Researcher: The target is a halobacterial output domain-containing protein from Halobacteriales, or possibly one domain of it: MSEMAESATRVVLSYDPAGIDEVSRFWVEDELGSDDVAEHLRDAHGTLAEGDAVEEFVSKGCGVPVSVTLRVERVDGGAEIGNETAINVRPWD

The starting design is a 63-residue minibinder: SPEIEAVAEEYLKIARQIRRRIREAEEAGNEVNAEYYERLLRELYDDFVMVIEFLAERERANQ

Modelled complex:
């Protein structure tokens, strides 16, 4: 039997809500939980490790997108990010 | 006008950052990433056009 590289089953990322303008926060948080952002994050990163930080532009529905720093809080399973890796984004604290 | 030029420079700075990410995604073959950033760039340019048109009309009205 061949060994197969293990994919992460889930990655938990966090952000600081104080870094998002109050007017845009609801939209940005909704976008951060969207399938579009999850698909983008899975495709953009081959591996992620706890303690990594990534900076992402996130839509606020119109206008200039907002830059959000996402910190990797936890990686379950292997370190490789694949099509089936669940992406969970939550506010820090 | 200096006001319009300052606003345009701010938008173009952000647009350059997004275009760089599009180029990097295309070079890596990451079509999903490229499409993600292309959508953000379209949103930015739509807003840019509206803001510039607003400022230009305001300047004409003040003359």
């Amino acid at each position: 039997m061949s060994e197969m590289a293990e994919s992460a089953t889930r990655v938990v990322l966090s952000y600081d809500p104080a870094g998002i303008d109050e007017v845009s926060r609801f939209w940005v948080e909704d976008e951060l939980g969207s399938d579009d952002v999850a698909e983008h994050l899975r495709d953009a990163h081959g591996t992620l490790a706890e303690g990594d930080a990534v900076e992402e532009f996130v839509s606020k529905g119109c206008g200039v997108p907002v830059s959000v720093t996402l910190r990797v809080e936890r990686v379950d399973g292997g370190a490789e990010i694949g099509n089936e890796t669940a992406i969970n984004v939550r506010p820090w604290d | 006008s200096p006001e319009i030029e300052a606003v345009a420079e701010e938008y173009l700075k952000i647009a350059r950052q997004i275009r760089r990410r599009i180029r990097e995604a295309e070079e890596a073959g990451n079509e999903v990433n490229a499409e993600y950033y292309e959508r953000l760039l379209r949103e930015l340019y739509d807003d840019f056009v509206m803001v510039i048109e607003f400022l230009a009309e305001r300047e004409r009205a003040n003359q």

Where do the two meet?

Modeller: Every structure and binding effect here is computed rather than measured. The binder's first helix rests on the target's strands: Q17, I18 and R21 gather around target F57, while Y11 and I14 touch target V64. Its second helix runs from a target helix, around H40, across the strands at F57 and P65 to the target's loop residue G63.

Researcher: After Q17N, V32A and Y36F, how well does this binder bind?

Modeller: Probably less well than the start, which remains the current lead. There, binder Q17 touches target F57, and V32 meets target E39 and D43. Binder Y36 lies against target V37 and H40 and hydrogen-bonds to the F57 backbone. Shortening two side chains and removing a hydroxyl may weaken these contacts, but the candidate cannot be placed reliably.

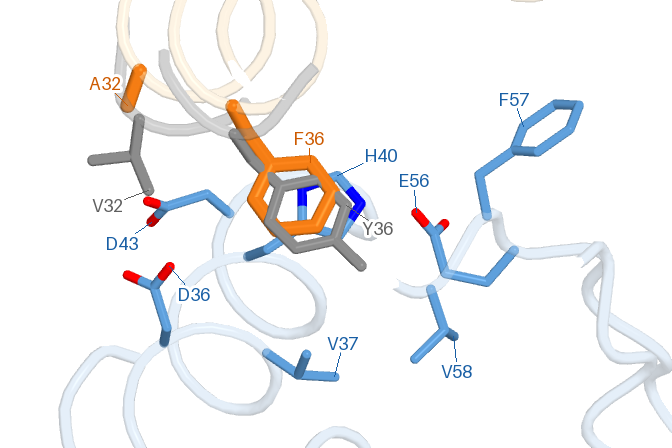
Binder changes Y36F and V32A near target V37, H40, D43 and F57, with old side chains gray, new ones orange and target residues blue. Throughout, dashed lines are the polar contacts of just the one model drawn; the discussion ignores those that don't recur across predictions.

Researcher: Does the E43D candidate bind less well than the current lead?

Modeller: Yes, it is predicted to. Binder E43, on the second helix, hydrogen-bonds to target S59. Aspartate keeps the charge but is one carbon shorter, so it may not reach, though its position is uncertain.

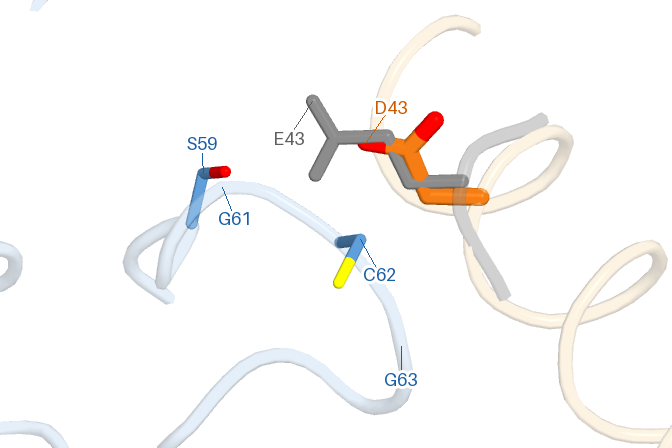
Binder change E43D beside target S59 and G61 to G63.

Researcher: Is a candidate with Y11H, Y36F and R39H going to bind worse?

Modeller: Yes, far worse by prediction, with no dependable placement. The changes put at risk binder Y11's contact with target V64, Y36's hydrogen bond, and R39's salt bridges to target E31 and D36. Histidine, shorter and mostly neutral, is probably a poor substitute for arginine beside those acids.

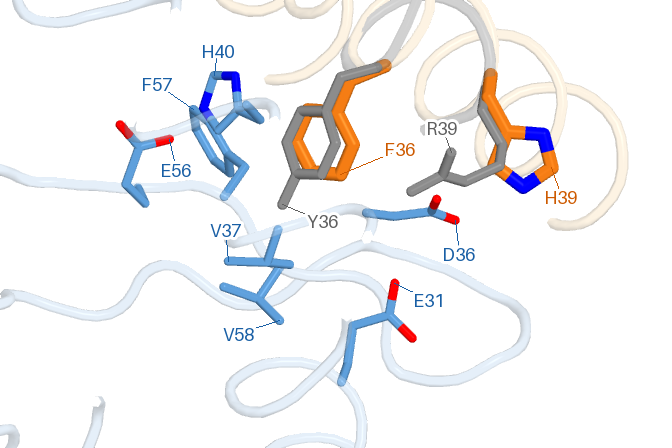
Binder changes Y36F and R39H, laid onto the earlier design's pose, near target E31, D36, H40 and F57.

Researcher: How does the binder fare with E43T?

Modeller: It probably binds less well, and where it sits is unclear. Threonine can form hydrogen bonds but, like aspartate, is shorter than glutamate. Both results suggest that reaching target S59 helps in the starting design.

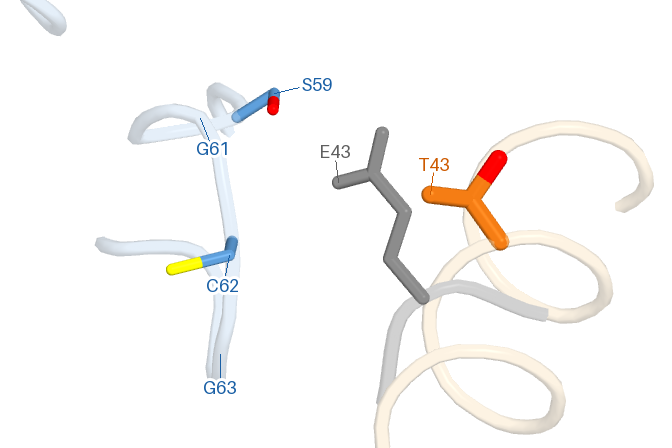
Binder change E43T beside target S59 and G61 to G63.

Researcher: Do Q17R, R21N and D47E together weaken binding?

Modeller: Yes, the predicted loss is large. In the current lead, binder Q17 and R21 lie against target F57, R21 hydrogen-bonds to the target's E55 backbone, and D47 touches target G63. Asparagine may lack the reach for arginine's two jobs, but with three changes and no trustworthy structure, the cause stays open.

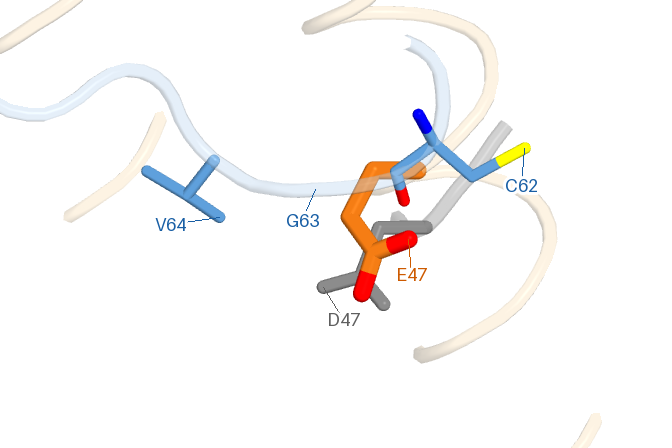
Binder change D47E beside target C62, G63 and V64.

Researcher: Will the combination of E43D, L44Y and D47H bind worse?

Modeller: No, it is expected to bind better and becomes the current lead. On the second helix, Y44 keeps leucine's contact with target P65 and adds a hydrogen bond from its own backbone to that of target G63. Binder H47 bonds to the target's C62 backbone and rests against V64.

Meanwhile, binder D43 loses the bond to target S59 and only grazes G63. Binder Y11 and I14 leave target V64, and R39 loses its bridge to target E31. The new grip on the loop may outweigh these losses. Since E43D alone scores as a setback, the gain likely depends on one or both of its companions.

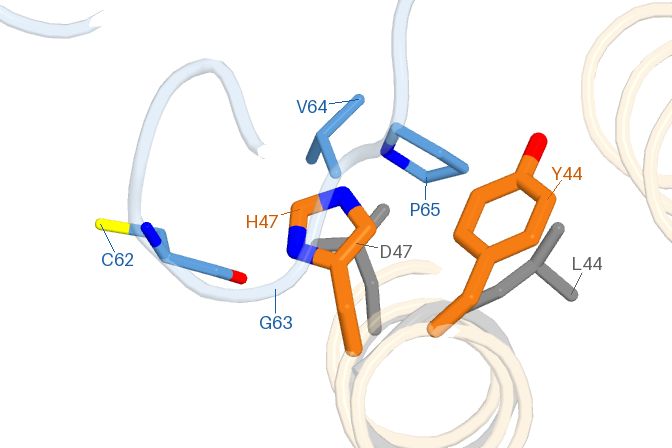
Binder changes L44Y and D47H beside target C62, G63, V64 and P65.

Researcher: With E26D and N33M added, how well does it bind?

Modeller: Probably better, and both changes carry forward. Binder position 26, on the first helix, has no lasting target contact either way. On the second helix, N33 hydrogen-bonds to target H40 and touches H40, D43 and A44, whereas M33 simply lies against H40 and A44. A flexible nonpolar chain may suit that patch better, although E26D could contribute indirectly.

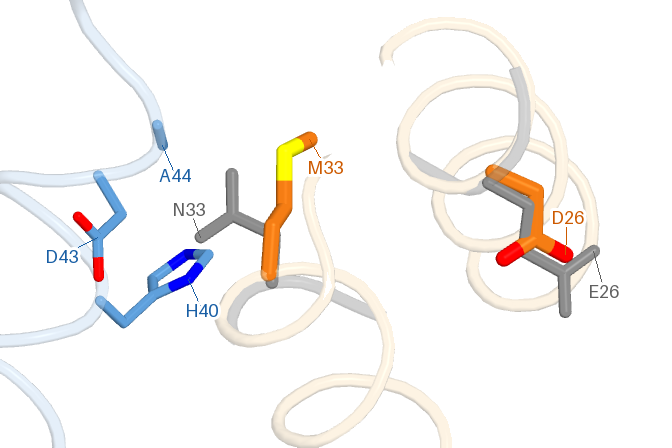
Binder changes N33M and E26D, with target H40, D43 and A44.

Researcher: Does the K13R candidate bind less well than the current lead?

Modeller: No, about as well in the prediction, and it is not kept. Both side chains at this first-helix position are positive, and neither steadily engages the target.

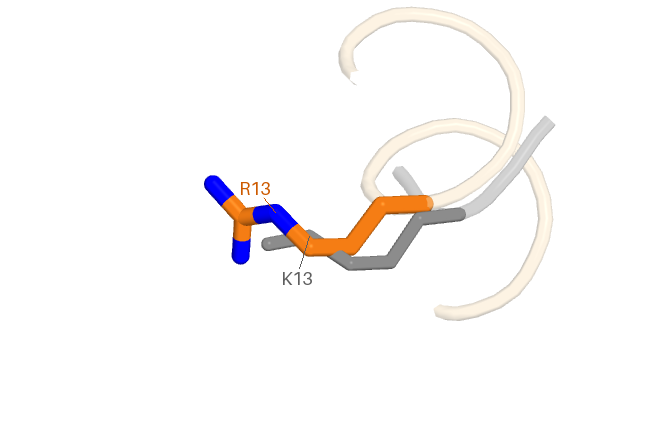
Binder change K13R, with no target residue close enough to draw.

Researcher: Are Q17S, I18L and Y37F going to make binding worse?

Modeller: Yes, predicted binding is far worse, and no convincing arrangement emerges. Binder Q17 and I18 cover target F57, with I18 also reaching P65, while binder Y37 hydrogen-bonds to target H40 and E56. Phenylalanine lacks the hydroxyl for that link between helix and strand, and the other changes may loosen the fit around F57.

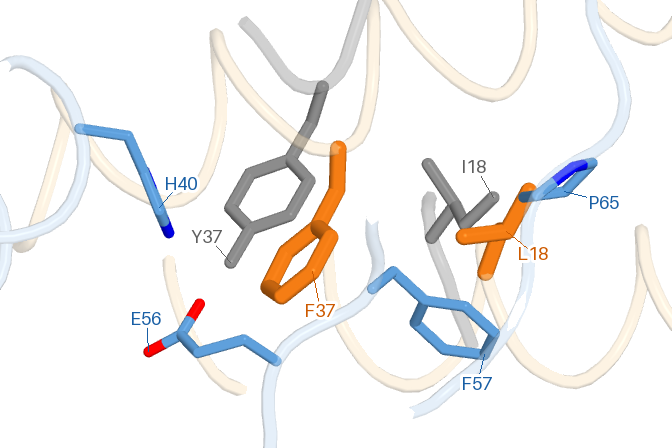
Binder changes Y37F and I18L near target H40, E56, F57 and P65.

Researcher: After R21P, Y36E and D43E in the binder, how well does it bind?

Modeller: Probably far less well. It sits differently, and none of the new residues holds a target contact. Binder R21's links to target E55 and F57 vanish, along with the salt bridge it makes to E56 in the current lead. Proline may distort the first helix, and glutamate cannot replace Y36's ring against target V37 and H40.

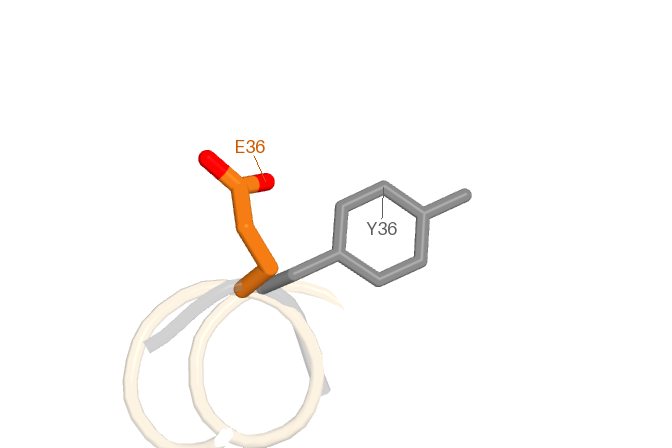
Binder change Y36E, with the old binder laid onto the new pose and no target residue close enough to draw.

Researcher: Does a candidate with R21N, Y36V and Y44D bind less well?

Modeller: Yes, modelled binding is weaker, again in a different orientation. Binder N21 and V36 have no stable partners, and D44 meets target W27 instead of G63 and P65. Replacing three large side chains with small ones plausibly removes too much of the surface that positions the binder.

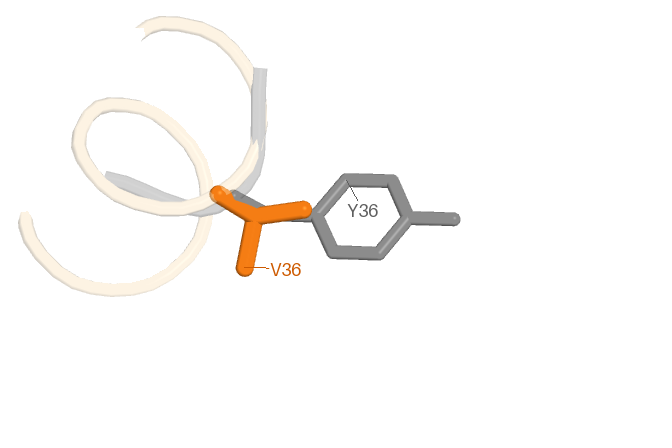
Binder change Y36V, with the old binder laid onto the new pose and no target residue near enough to show.

Researcher: Is the pair R21K and Y44L going to bind worse?

Modeller: Yes, far worse by computation, with no reliable placement. Lysine keeps the charge but lacks the flat guanidinium group that may suit target E55, E56 and F57. Restoring leucine could also disturb the fit at target G63 and P65, so arginine's loss cannot take all the blame.

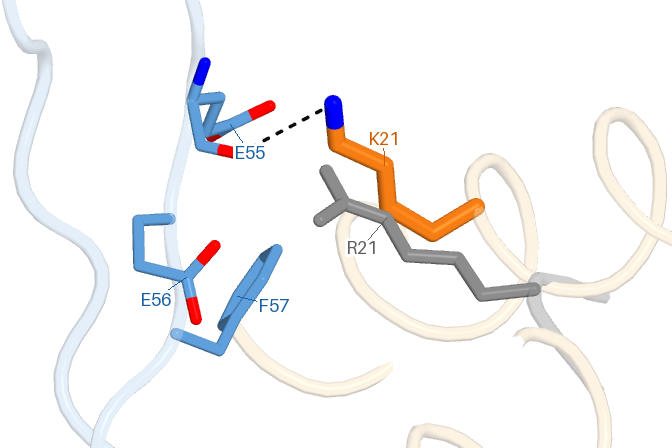
Binder change R21K beside target E55, E56 and F57.

Researcher: How well does it bind after Q17E, I18H and N30G?

Modeller: Probably better, making this the current lead. Binder E17 still meets target F57, and H18 keeps isoleucine's contacts with F57 and P65. In the binder's loop, G30 gives up asparagine's hydrogen bond to the target's D43 backbone and only brushes that residue. However, binder V32 and M33 gain backbone hydrogen bonds to target D43, and Y37 regains contact with target F57. Glycine's flexibility may let the second helix settle, though no change is isolated here.

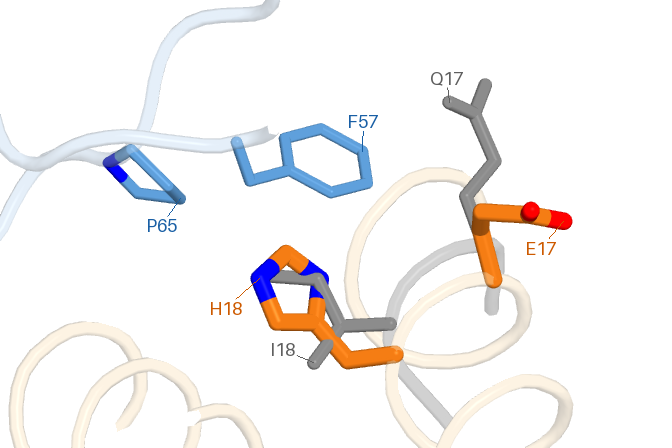
Binder changes I18H and Q17E beside target F57 and P65.

Researcher: Does E17D leave it binding less well?

Modeller: Yes, the expected drop is large. Binder E17 rests against target F57, which D17 hardly reaches. Binder R21 also loses its bond to the target's E55 backbone, and Y37 its bond to target H40. With charge unchanged, length appears to matter, which fits glutamine also making the contact.

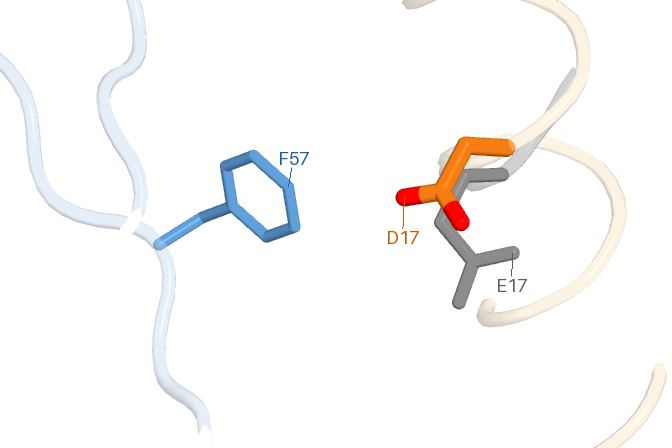
Binder change E17D beside target F57.

Researcher: Is the M33F candidate going to bind worse?

Modeller: Yes, probably far worse. Binder M33 fits against target H40 and A44, with a backbone hydrogen bond to target D43. A rigid ring may be too bulky where asparagine and methionine both fit, but the structure is too uncertain to confirm a clash.

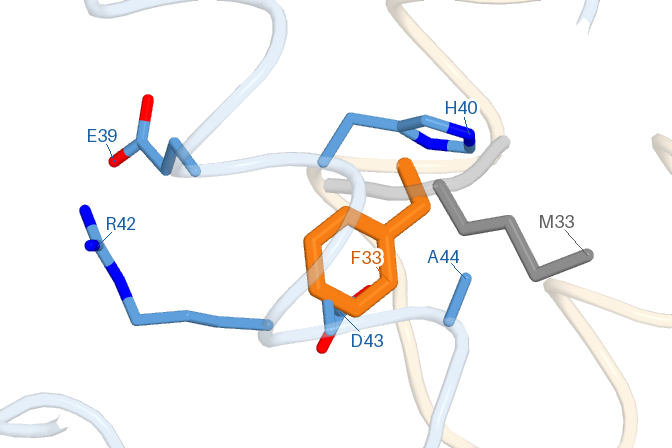
Binder change M33F, laid onto the earlier design's pose, near target E39, H40, R42, D43 and A44.

Researcher: After G30K, how well does this binder bind?

Modeller: Probably better, and it becomes the current lead. Where glycine only skims target D43, K30 lies against target D43 and A44 and hydrogen-bonds to the A44 backbone. The longer chain seems to extend the interface along the target helix. Its charge may also suit the acidic surroundings, though no salt bridge appears.

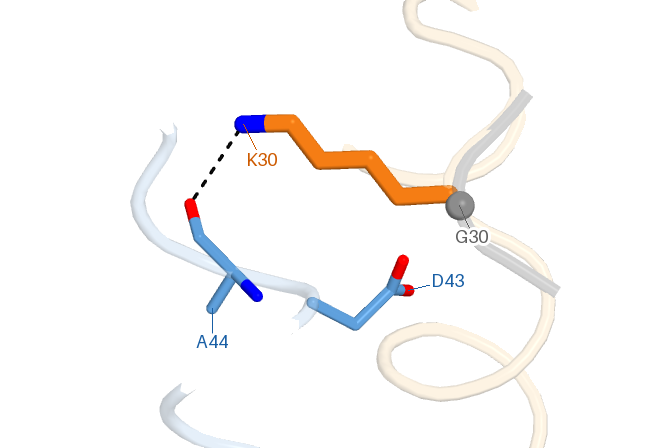
Binder change G30K beside target D43 and A44.

Researcher: Does a candidate with I14Y, V32G and Y37W bind less well?

Modeller: Yes, far less well in the prediction. The binder shifts, and none of the three keeps a target contact. Beforehand, I14 only grazes target F57 and P65, V32 meets target E39 and D43, and Y37 bonds to target H40 and E56. Glycine may destabilize the second helix, while the larger rings may crowd the interface.

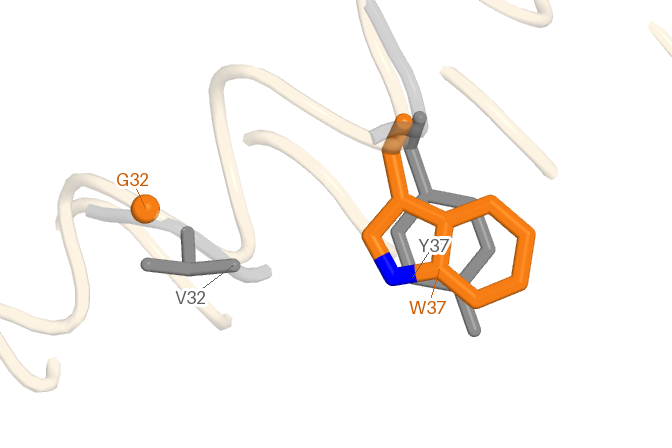
Binder changes Y37W and V32G, with the old binder laid onto the new pose and no target residue close enough to draw.

Researcher: Will Y36F with Y44F bind worse?

Modeller: Yes, computed binding is far worse, with no clear placement. Both rings remain, so at least one hydroxyl seems important. Binder Y36 is the likelier source, given its hydrogen bond to the target's F57 backbone, whereas Y44 bonds to target G63 through backbone atoms that phenylalanine retains. Neither change appears alone, however.

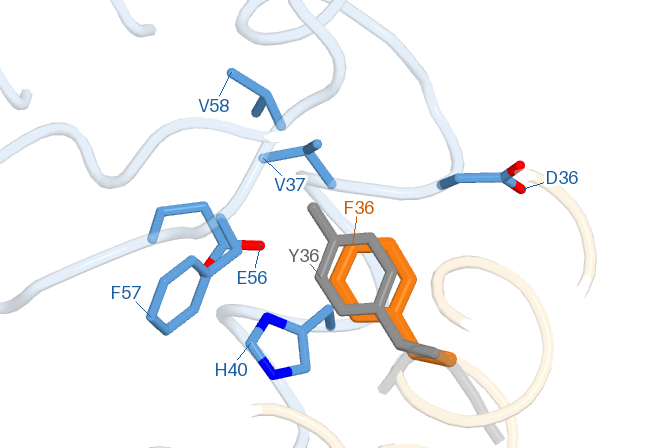
Binder change Y36F near target D36, V37, H40 and F57.

Researcher: Which design is best overall?

Modeller: The one that gains K30, predicted to bind far better than the start, with a confidently modelled interface. Relative to the start, it carries Q17E, I18H, E26D, N30K, N33M, E43D, L44Y and D47H.

Its sequence is: SPEIEAVAEEYLKIAREHRRRIREADEAGKEVMAEYYERLLRDYYDHFVMVIEFLAERERANQ

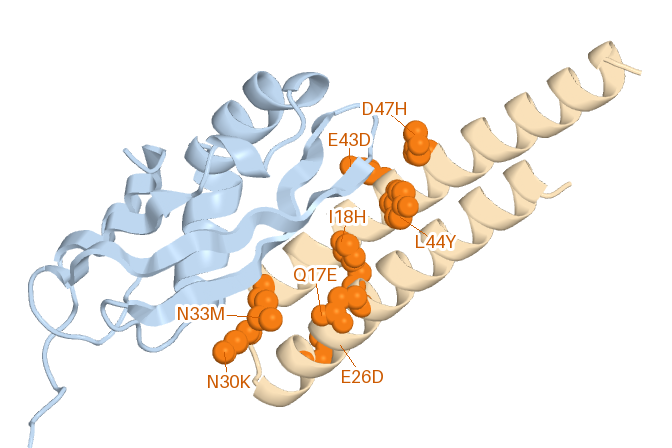
The whole final complex, with the target pale blue, the binder pale orange and side chains that differ from the start as orange spheres.

Researcher: What does this target want from a binder?

Modeller: The predictions favor surrounding target F57 and H40 while hydrogen-bonding to exposed target backbone. Around F57, that means a binder side chain of glutamate's length at 17, histidine or isoleucine at 18, arginine at 21 and leucine at 40. Binder tyrosines at 36 and 37 link the target's helix and strand, offering both rings and hydroxyls.

Along the target helix, they favor binder lysine at 30, valine at 32, flexible methionine at 33 and arginine at 39, opposite target D36. Against target C62 to P65, they favor binder tyrosine at 44 together with histidine at 47.

The clearest things to avoid are shortening binder position 17 to aspartate and putting phenylalanine at 33, since each alone greatly weakens predicted binding. The predictions also disfavor replacing binder R21, Y36, Y37 or Y44, even with similar residues, though that evidence comes only from combined changes.